Side-chain replacements in an antibody Fv modelled against dTDP-4-dehydrorhamnose 3,5-epimerase

Target, dTDP-4-dehydrorhamnose 3,5-epimerase from Pseudomonadota: MDKGVTLFPGVIVTPLNKVHHSKGDIFHVLKRSESSYSDFGEAYFTSVYAGVTKGWKKHTRMRMNLVVPVGDVTFFIHCEKEGKTESITLGGKHYARLTIEPGYWVAFRGEEQAINLVLNIASLPHDPLEAESFELNRFPLS

Starting Fv, with heavy (HC) and light (LC) chains each numbered sequentially: VH: EVQLVESGGGLVKPGGSLRLSCAASGYTITSSAIHWVRQAPGKGLEWIGYIFLKSEYTHYNEKFKTRFTISVDKAKNSAYLQMNSLRAEDTAVYYCTRRRSFFMTLAYWGQGTLVTVSS VL: DIQMTQSPSSLSASVGDRVTITCRASEDIQDVLAWYQQKPGKVPKLLIYDADTLQTGVPSRFSGTGSGTDYTLTISSLQPEDVATYFCQQGLFEPTTFGQGTKLEIK

The predicted pose of the binder on its target:
Amino acid sequence: MDKGVTLFPGVIVTPLNKVHHSKGDIFHVLKRSESSYSDFGEAYFTSVYAGVTKGWKKHTRMRMNLVVPVGDVTFFIHCEKEGKTESITLGGKHYARLTIEPGYWVAFRGEEQAINLVLNIASLPHDPLEAESFELNRFPLS
Amino acid sequence: EVQLVESGGGLVKPGGSLRLSCAASGYTITSSAIHWVRQAPGKGLEWIGYIFLKSEYTHYNEKFKTRFTISVDKAKNSAYLQMNSLRAEDTAVYYCTRRRSFFMTLAYWGQGTLVTVSS
Amino acid sequence: DIQMTQSPSSLSASVGDRVTITCRASEDIQDVLAWYQQKPGKVPKLLIYDADTLQTGVPSRFSGTGSGTDYTLTISSLQPEDVATYFCQQGLFEPTTFGQGTKLEIK
């Protein structure tokens, strides 16, 4: 099984291989054959400075597959159905893919002083009609 | 102070069924999953599955998925383990547990309830 | 499923001895490794989580080390109350899995 840990019914953390190589490690991300994959719309990197939190954002149709290849990033996921925010820090210590189904509010904070880099492999290309935003004070971060 | 109390264990014949209960007390566990784990006499620990109390989302160890069902009664703040088609190897102490955090480290344990499957 | 293999299956030691128990995972579990103590007739008690972090209230003679697939629980100076069975657990992959246990006795 390639399952990791479930934070909410539609939010899964899947551990990923970081294969050591003398000339540079190989960071596995996502295969089309994995259950976390649904479709490819676009892929992008976003960054976040230490102590800075971006969000809240909710996608109503996009599945996100997120990894942190550089730095450490704490993701905050608010589930309206559960009335709760959960968090997880991904990066060098816990290299894993965070898969988020549509309908969850997401914010994220950089933890490393240098670069904190997030890759999103999204199931849809950018479409503002399926995304919503709120200011950070809309939901508690913990 | 989180307390988990299992009940419903006892003697049952092979092929029989039994429902175990896990009552949460001390304070409400509204957003955490309740896990079931068993331990055969003198043996190690084996994870069965969990349920999220609010959403009722469940996940099972594939070994048990066809015979065991986890459910919840929100009004009683309780989870249940329904065990069907019981076999002698299902003889064990059954615990309900709760995660320490988002990883599967299980920090909170009930006292367990013994299930004996025997002719 | 991730196999967790403990060594040894049992051991006897004297009060004051340094005791070492090892746990090997069949795949890299990224330090998401817990150690439990189960005294006779009691429920398991969490001692160490994240490979090296003591749970609140656990005596400092207990320590954990390791990374990747290889992990170690150490009791620096064995006490009479440490008679128990010790289990490791990986908490990274579902299904979560446990070592078979190590029974520790006093000589």
């Amino acid at each position: 099984m390639d399952k990791g840990v479930t934070l909410f019914p539609g939010v899964i953390v899947t551990p990923l291989n970081k294969v050591h190589h003398s000339k540079g490690d190989i960071f596995h991300v996502l295969k089309r054959s994995e259950s976390s994959y649904s479709d490819f719309g676009e892929a992008y990197f976003t960054s976040v400075y230490a102590g800075v939190t971006k969000g809240w954002k909710k996608h109503t149709r996009m599945r996100m597959n997120l990894v942190v290849p550089v730095g450490d990033v704490t993701f905050f996921i608010h589930c309206e159905k559960e009335g709760k925010t959960e968090s997880i820090t991904l990066g060098g210590k816990h290299y894993a893919r965070l898969t988020i189904e549509p309908g969850y509010w997401v914010a994220f904070r950089g933890e490393e002083q240098a670069i904190n880099l997030v890759l999103n492999i999204a199931s849809l290309p950018h479409d503002p009609l399926e995304a919503e935003s709120f200011e950070l004070n809309r939901f508690p971060l913990s | 102070e989180v307390q988990l109390v299992e009940s419903g264990g006892g003697l049952v014949k092979p092929g029989g069924s039994l429902r175990l209960s896990c009552a949460a007390s001390g304070y409400t566990i509204t957003s955490s999953a309740i896990h079931w784990v068993r331990q055969a006499p003198g043996k190690g620990l084996e994870w069965i599955g969990y349920i999220f109390l609010k959403s009722e989302y469940t996940h099972y160890n594939e070994k048990f998925k066809t015979r065991f069902t986890i459910s919840v009664d929100k009004a009683k703040n309780s989870a249940y383990l329904q065990m069907n088609s019981l076999r002698a190897e299902d003889t064990a102490v059954y615990y309900c547990t709760r995660r320490r955090s988002f990883f599967m480290t299980l920090a909170y344990w009930g006292q367990g309830t013994l299930v004996t499957v025997s002719s | 499923d991730i196999q967790m293999t403990q060594s040894p299956s049992s051991l006897s030691a004297s009060v004051g001895d340094r005791v070492t128990i090892t746990c090997r995972a069949s795949e890299d579990i990224q330090d998401v490794l817990a150690w439990y103590q189960q005294k006779p007739g009691k429920v398991p008690k969490l001692l160490i989580y994240d490979a090296d972090t003591l749970q609140t209230g656990v005596p400092s003679r207990f320590s954990g080390t390791g990374s990747g697939t290889d992990y170690t629980l150490t009791i620096s100076s064995l006490q009479p109350e440490d008679v128990a069975t010790y289990f490791c657990q990986q908490g990274l992959f579902e299904p979560t899995t446990f070592g078979q246990g190590t029974k520790l006795e006093i000589k």

All structures and binding effects described here are predicted by computation, not measured.

Round 1. HC Arg99Met replaces a CDR-H3 arginine that hydrogen bonds to the backbone of target Thr6. Predicted binding is greatly reduced, and the starting design remains the template. The model cannot place the variant reliably on the target. Methionine keeps much of arginine's length but has neither its charge nor its hydrogen-bond donors, which suggests that the polar tip matters here.

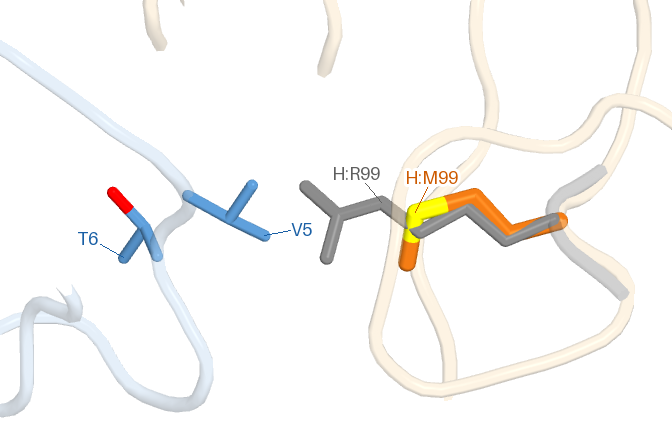
HC Arg99Met near target Val5 and Thr6, with the variant laid onto the template's pose (old side chain gray, new one orange, target residues blue). Here and below, any dashes link polar atoms that lie close in one sampled model; the text goes by what most predictions agree on, which may be fewer bonds.

Round 2. LC Asp31Tyr changes a CDR-L1 residue that has no consistent contact with the target. The variant is more likely to bind, by the model, and becomes the template. Tyr31 rests against target Lys93 in a loop. Elsewhere, HC Phe52 gains contact with target Pro9, while HC Tyr50 loses its hydrogen bond to target Thr6. The larger ring probably helps by reaching the lysine's aliphatic stem.

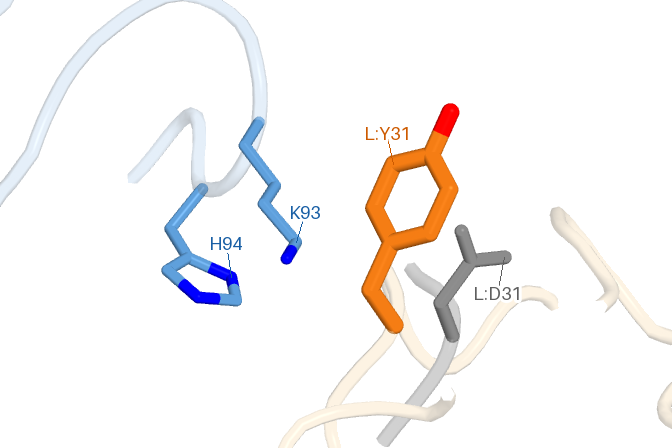
LC Asp31Tyr with target Lys93 and His94.

Round 3. LC Phe93Thr removes a CDR-L3 ring that lies against target Lys3 and Pro15. The modelled interaction gets stronger, and the replacement is carried forward. Thr93 keeps both contacts and adds target Gly4. HC Tyr50 regains its bond to target Thr6, and HC Lys54 bonds to the backbone of target Glu82. A smaller side chain may let CDR-L3 settle closer to the target's N-terminal segment.

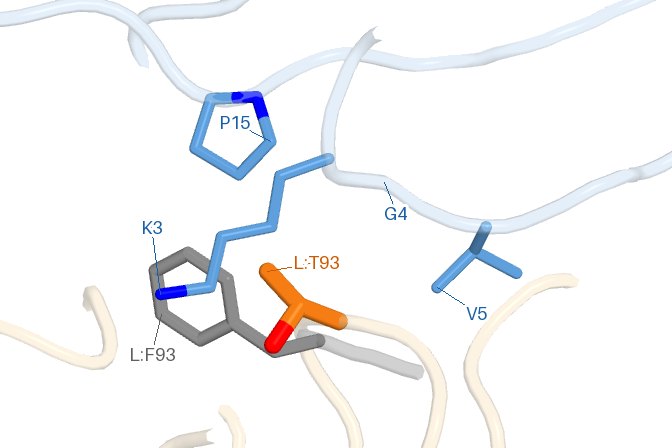
LC Phe93Thr with target Lys3, Gly4, Val5 and Pro15.

Round 4. LC Gln30Lys alters a CDR-L1 glutamine that sits against target His94, bonds to it through its own backbone, and hydrogen bonds to the backbone of target Tyr95. The predicted effect is negative, so the template is kept. Lys30 retains the backbone bond but now lies against target Pro15, giving up the His94 packing and the Tyr95 bond. Glutamine's neutral amide, which can both donate and accept hydrogen bonds, seems better suited to this loop than a charged amine.

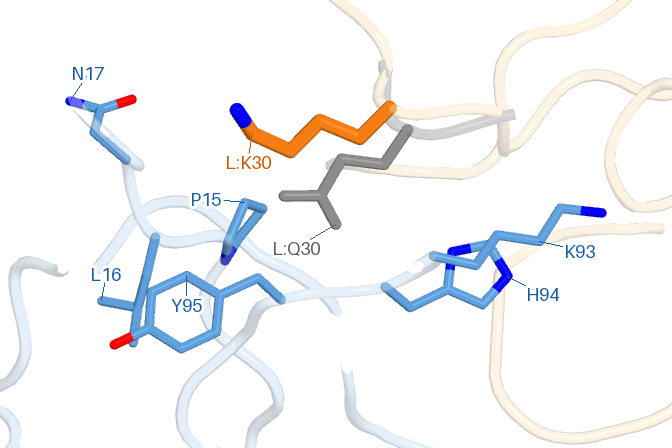
LC Gln30Lys with target Pro15, Leu16, His94 and Tyr95.

Round 5. HC Phe103Leu + LC Tyr31His changes a CDR-H3 ring touching target Ile88 and His94, and the CDR-L1 ring on target Lys93. Predicted binding is essentially unchanged, and neither replacement is adopted. Leu103 meets target Val5, Val13 and Ile88, while His31 stays on Lys93. Salt bridges form from HC Arg99 to target Glu86 and from LC Asp50 to target Lys93, but Arg99 loses its bond to target Thr6. Both replacements may be tolerated because they preserve hydrophobic or ring contact, although opposing effects could also cancel.

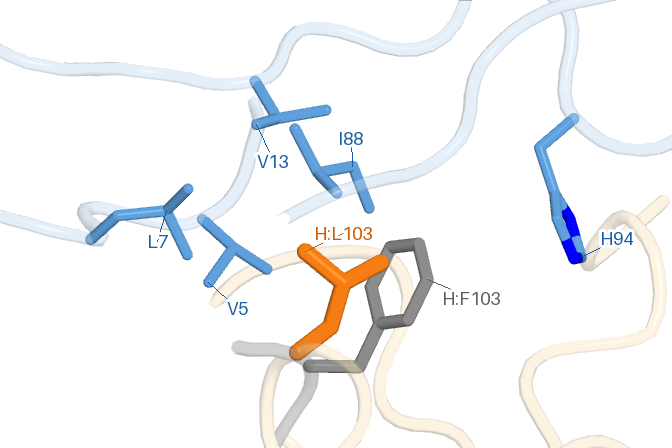
HC Phe103Leu with target Val5, Val13, Ile88 and His94.

Round 6. HC Phe52Leu + LC Tyr31Arg replaces the CDR-H2 ring spanning target Thr6, Leu7, Phe8 and Pro9, along with the CDR-L1 tyrosine on target Lys93. The pair ranks lower in the model and is dropped. Leu52 touches target Phe8, Pro9 and Glu82 but no longer Thr6 or Leu7, and Arg31 finds no lasting partner. Poorer coverage of the strand and a positive charge near Lys93 are both plausible causes, which this round cannot separate.

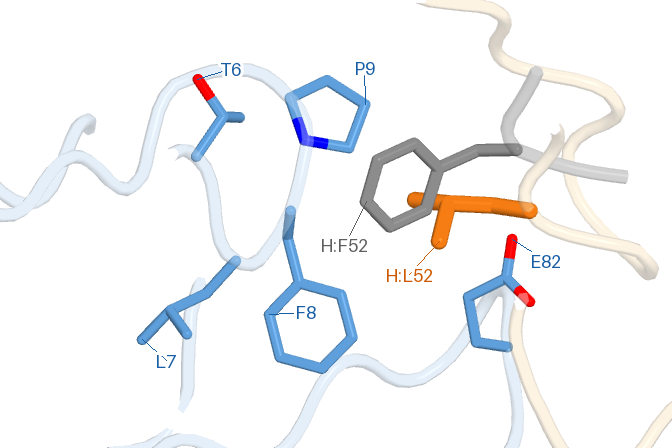
HC Phe52Leu with target Thr6, Leu7, Phe8, Pro9 and Glu82.

Round 7. HC Thr30Val changes a CDR-H1 residue with no regular target contact. The predicted effect is neutral, and the template stays. Val30 hydrogen bonds to target Lys84 through its backbone. That bond needs no particular side chain, and valine resembles threonine in shape, which may explain the similar result.

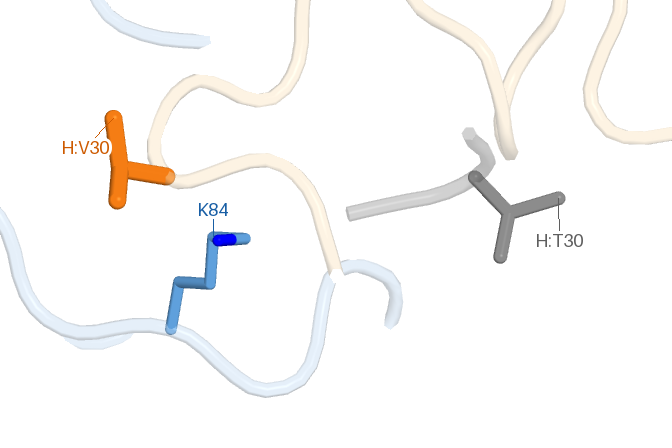
HC Thr30Val beside target Lys84, with the earlier binder laid onto the new pose.

Round 8. HC Phe52Pro removes the CDR-H2 ring covering target Thr6 through Pro9. The variant is far less likely to bind, by the model, and is discarded. No dependable bound arrangement emerges. Proline offers little of the ring's surface and may also distort the CDR-H2 backbone.

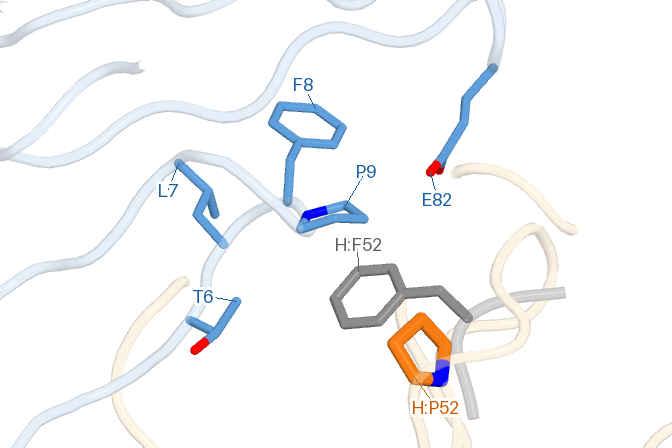
HC Phe52Pro with target Thr6, Leu7, Phe8 and Pro9.

Round 9. HC Tyr57Arg exchanges a CDR-H2 tyrosine that leans on target Pro9. Predicted binding falls sharply, and the template is retained. The position of the Fv on the target becomes uncertain, so there are no new contacts to explain the loss. Arginine's guanidinium group may fit poorly beside the proline.

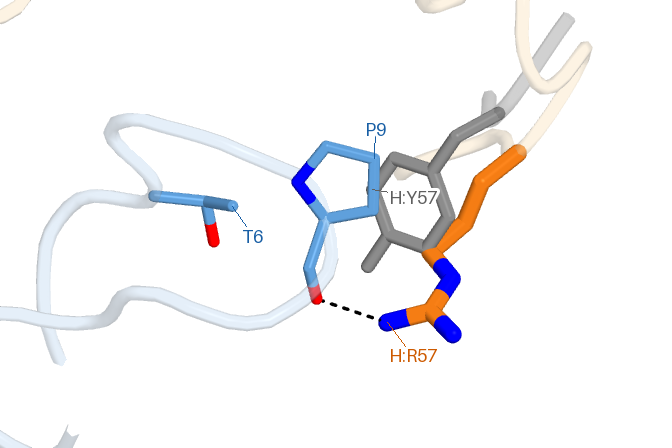
HC Tyr57Arg with target Thr6 and Pro9.

Round 10. HC Ser32Pro + HC Phe102His changes a CDR-H1 serine that only grazes target Lys84 and a CDR-H3 ring against target Leu7 and Ile88. Predicted binding is improved, and both replacements enter the template. Pro32 nestles against target Phe8, Glu82 and Lys84. His102 makes a backbone-to-backbone hydrogen bond with target Ser87, touches target Thr89 and bonds to its backbone, and also bonds to target His94. Nearby, HC Ser101 hydrogen bonds to target Glu86, and HC Arg99 trades its bond to target Thr6 for a salt bridge with Glu86. Polar pairing along this strand and added CDR-H1 packing could both contribute, but neither replacement is tested alone.

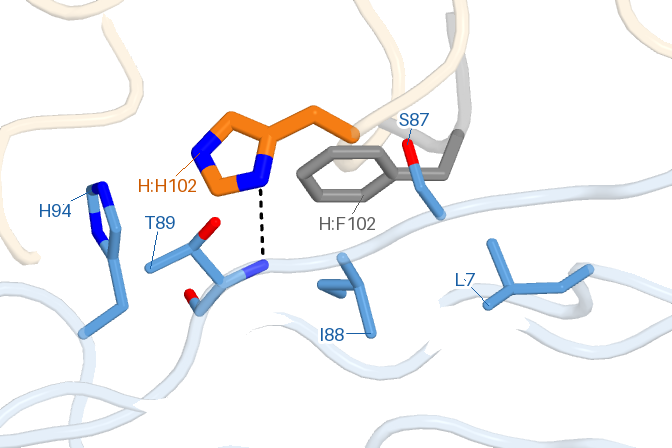
HC Phe102His with target Leu7, Ser87, Ile88, Thr89 and His94.

Round 11. HC Met104Leu alters a CDR-H3 methionine in only marginal contact with target Val5. The modelled interaction gets weaker, so Met104 stays. Leu104 and HC Phe103 both press against Val5, but HC Ser101 loses its bond to target Glu86, and HC His102 loses its bonds to the backbone of target Ser87 and Thr89. The branched side chain may pull CDR-H3 away from that strand, costing more than the new packing returns.

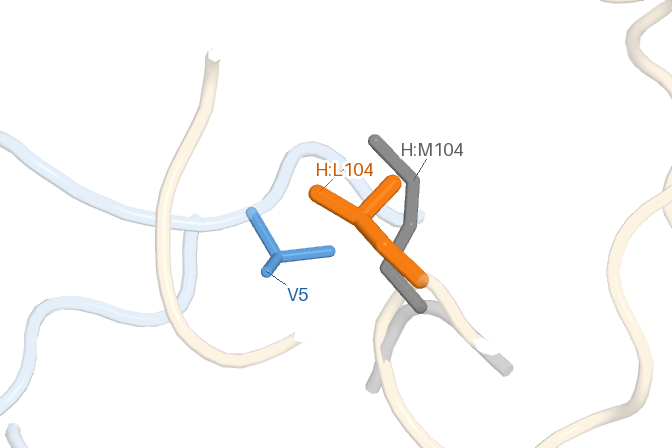
HC Met104Leu with target Val5.

Round 12. HC Tyr57Lys again replaces the CDR-H2 tyrosine on target Pro9. The variant ranks about level with the template and is not carried forward. Lys57 maintains the Pro9 contact, and HC His59 now touches target Thr6, although HC Tyr50 loses its bond there. Lysine's flexible chain may stand in for the ring. Positive charge alone therefore seems not to explain round 9, though the template has changed since then.

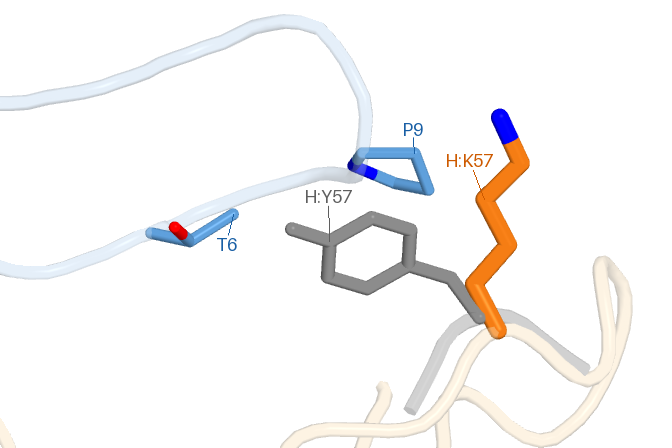
HC Tyr57Lys with target Thr6 and Pro9.

Round 13. HC Met104Leu + LC Thr93Tyr changes the CDR-H3 methionine that brushes target Val5 and the CDR-L3 threonine against target Gly4 and Pro15. Predicted binding is reduced, and the template stands. Leu104 again contacts Val5, while Tyr93 keeps Pro15 and exchanges Gly4 for target Met1. HC Ser101 loses its bond to target Glu86, and HC His102 still bonds to target Ser87 but no longer backbone to backbone. Leu104 is unfavorable alone and could account for the result, leaving the tyrosine's share unclear.

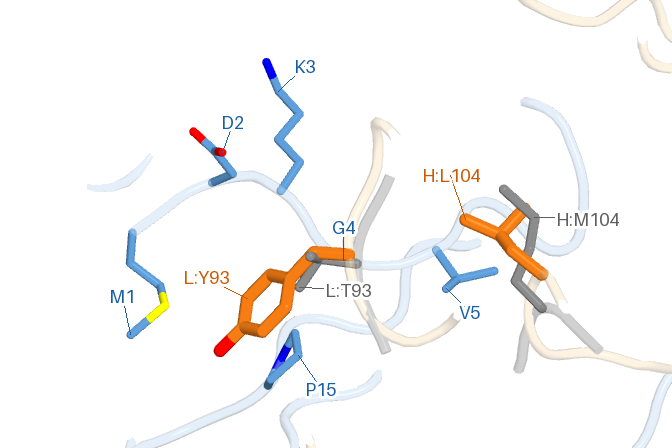
LC Thr93Tyr and HC Met104Leu with target Met1, Gly4, Val5 and Pro15.

Round 14. HC Lys54Asp + HC Ser101Pro replaces a CDR-H2 lysine lying against target Glu82 and the CDR-H3 serine bonded to target Glu86. The variant is less likely to bind, by the model, and is set aside. Asp54 puts a negative charge next to Glu82, and Pro101 makes only faint contact with target Glu86 and Ser87. Charge repulsion, the missing hydrogen bond or both may be responsible.

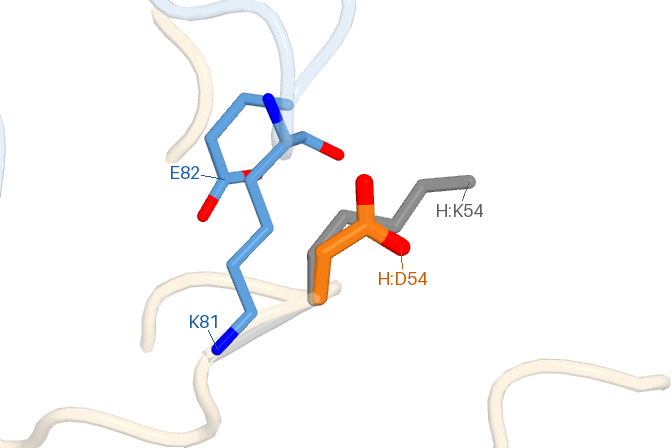
HC Lys54Asp with target Lys81 and Glu82.

Round 15. HC Pro32Ile + LC Leu92Arg changes the CDR-H1 proline against target Phe8, Glu82 and Lys84, and a CDR-L3 leucine on target Pro15. The predicted effect is strongly negative, and the pair is rejected. Arg92 still touches Pro15, but Ile32 only skims Lys84. HC Ser101 and HC His102 lose their bonds to target Glu86 and to the backbone of target Ser87 and Thr89. Either replacement could have shifted the Fv enough to disturb that pairing.

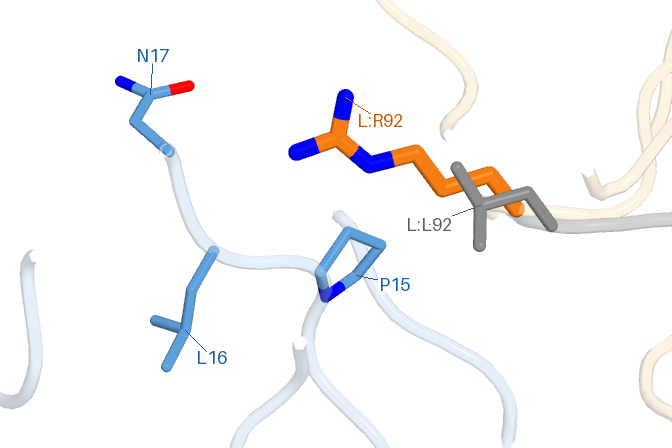
LC Leu92Arg with target Pro15, Leu16 and Asn17.

The best design is the round 10 template, carrying HC Ser32Pro + HC Phe102His + LC Asp31Tyr + LC Phe93Thr. It ranks far higher than the start in predicted binding, and its interface is modelled with confidence.

Final Fv: VH: EVQLVESGGGLVKPGGSLRLSCAASGYTITSPAIHWVRQAPGKGLEWIGYIFLKSEYTHYNEKFKTRFTISVDKAKNSAYLQMNSLRAEDTAVYYCTRRRSHFMTLAYWGQGTLVTVSS VL: DIQMTQSPSSLSASVGDRVTITCRASEDIQYVLAWYQQKPGKVPKLLIYDADTLQTGVPSRFSGTGSGTDYTLTISSLQPEDVATYFCQQGLTEPTTFGQGTKLEIK

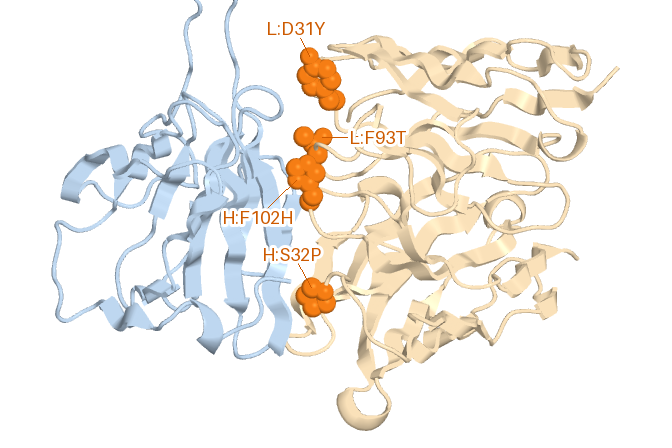
The whole final complex, with the target pale blue, the binder pale orange and the side chains that differ from the start as orange spheres.

Against this target, the predictions favor hydrogen bonding between CDR-H3 and the strand from target Glu86 to Thr89. HC Arg99 supplies a positive charge, HC Ser101 a small polar group and HC His102 a polar ring, the last introduced together with the compact HC Pro32. On the target's N-terminal segment, they favor an aromatic ring at HC 52 and a small side chain at LC 93, while LC Glu94, never varied, bonds to the backbone of target Gly4 and Thr6. The loop from target Lys93 to Tyr95 appears to suit an amide at LC 30 and a ring at LC 31. There seems to be some latitude at HC 30, for hydrophobic residues at HC 103, and for lysine at HC 57.

The predictions argue against methionine at HC 99, proline at HC 52, arginine at HC 57, leucine at HC 104 and lysine at LC 30. On the weaker evidence of paired replacements, they also discourage like charges beside target Glu82 or Lys93, and changes that loosen the hold of CDR-H3 on its partner strand.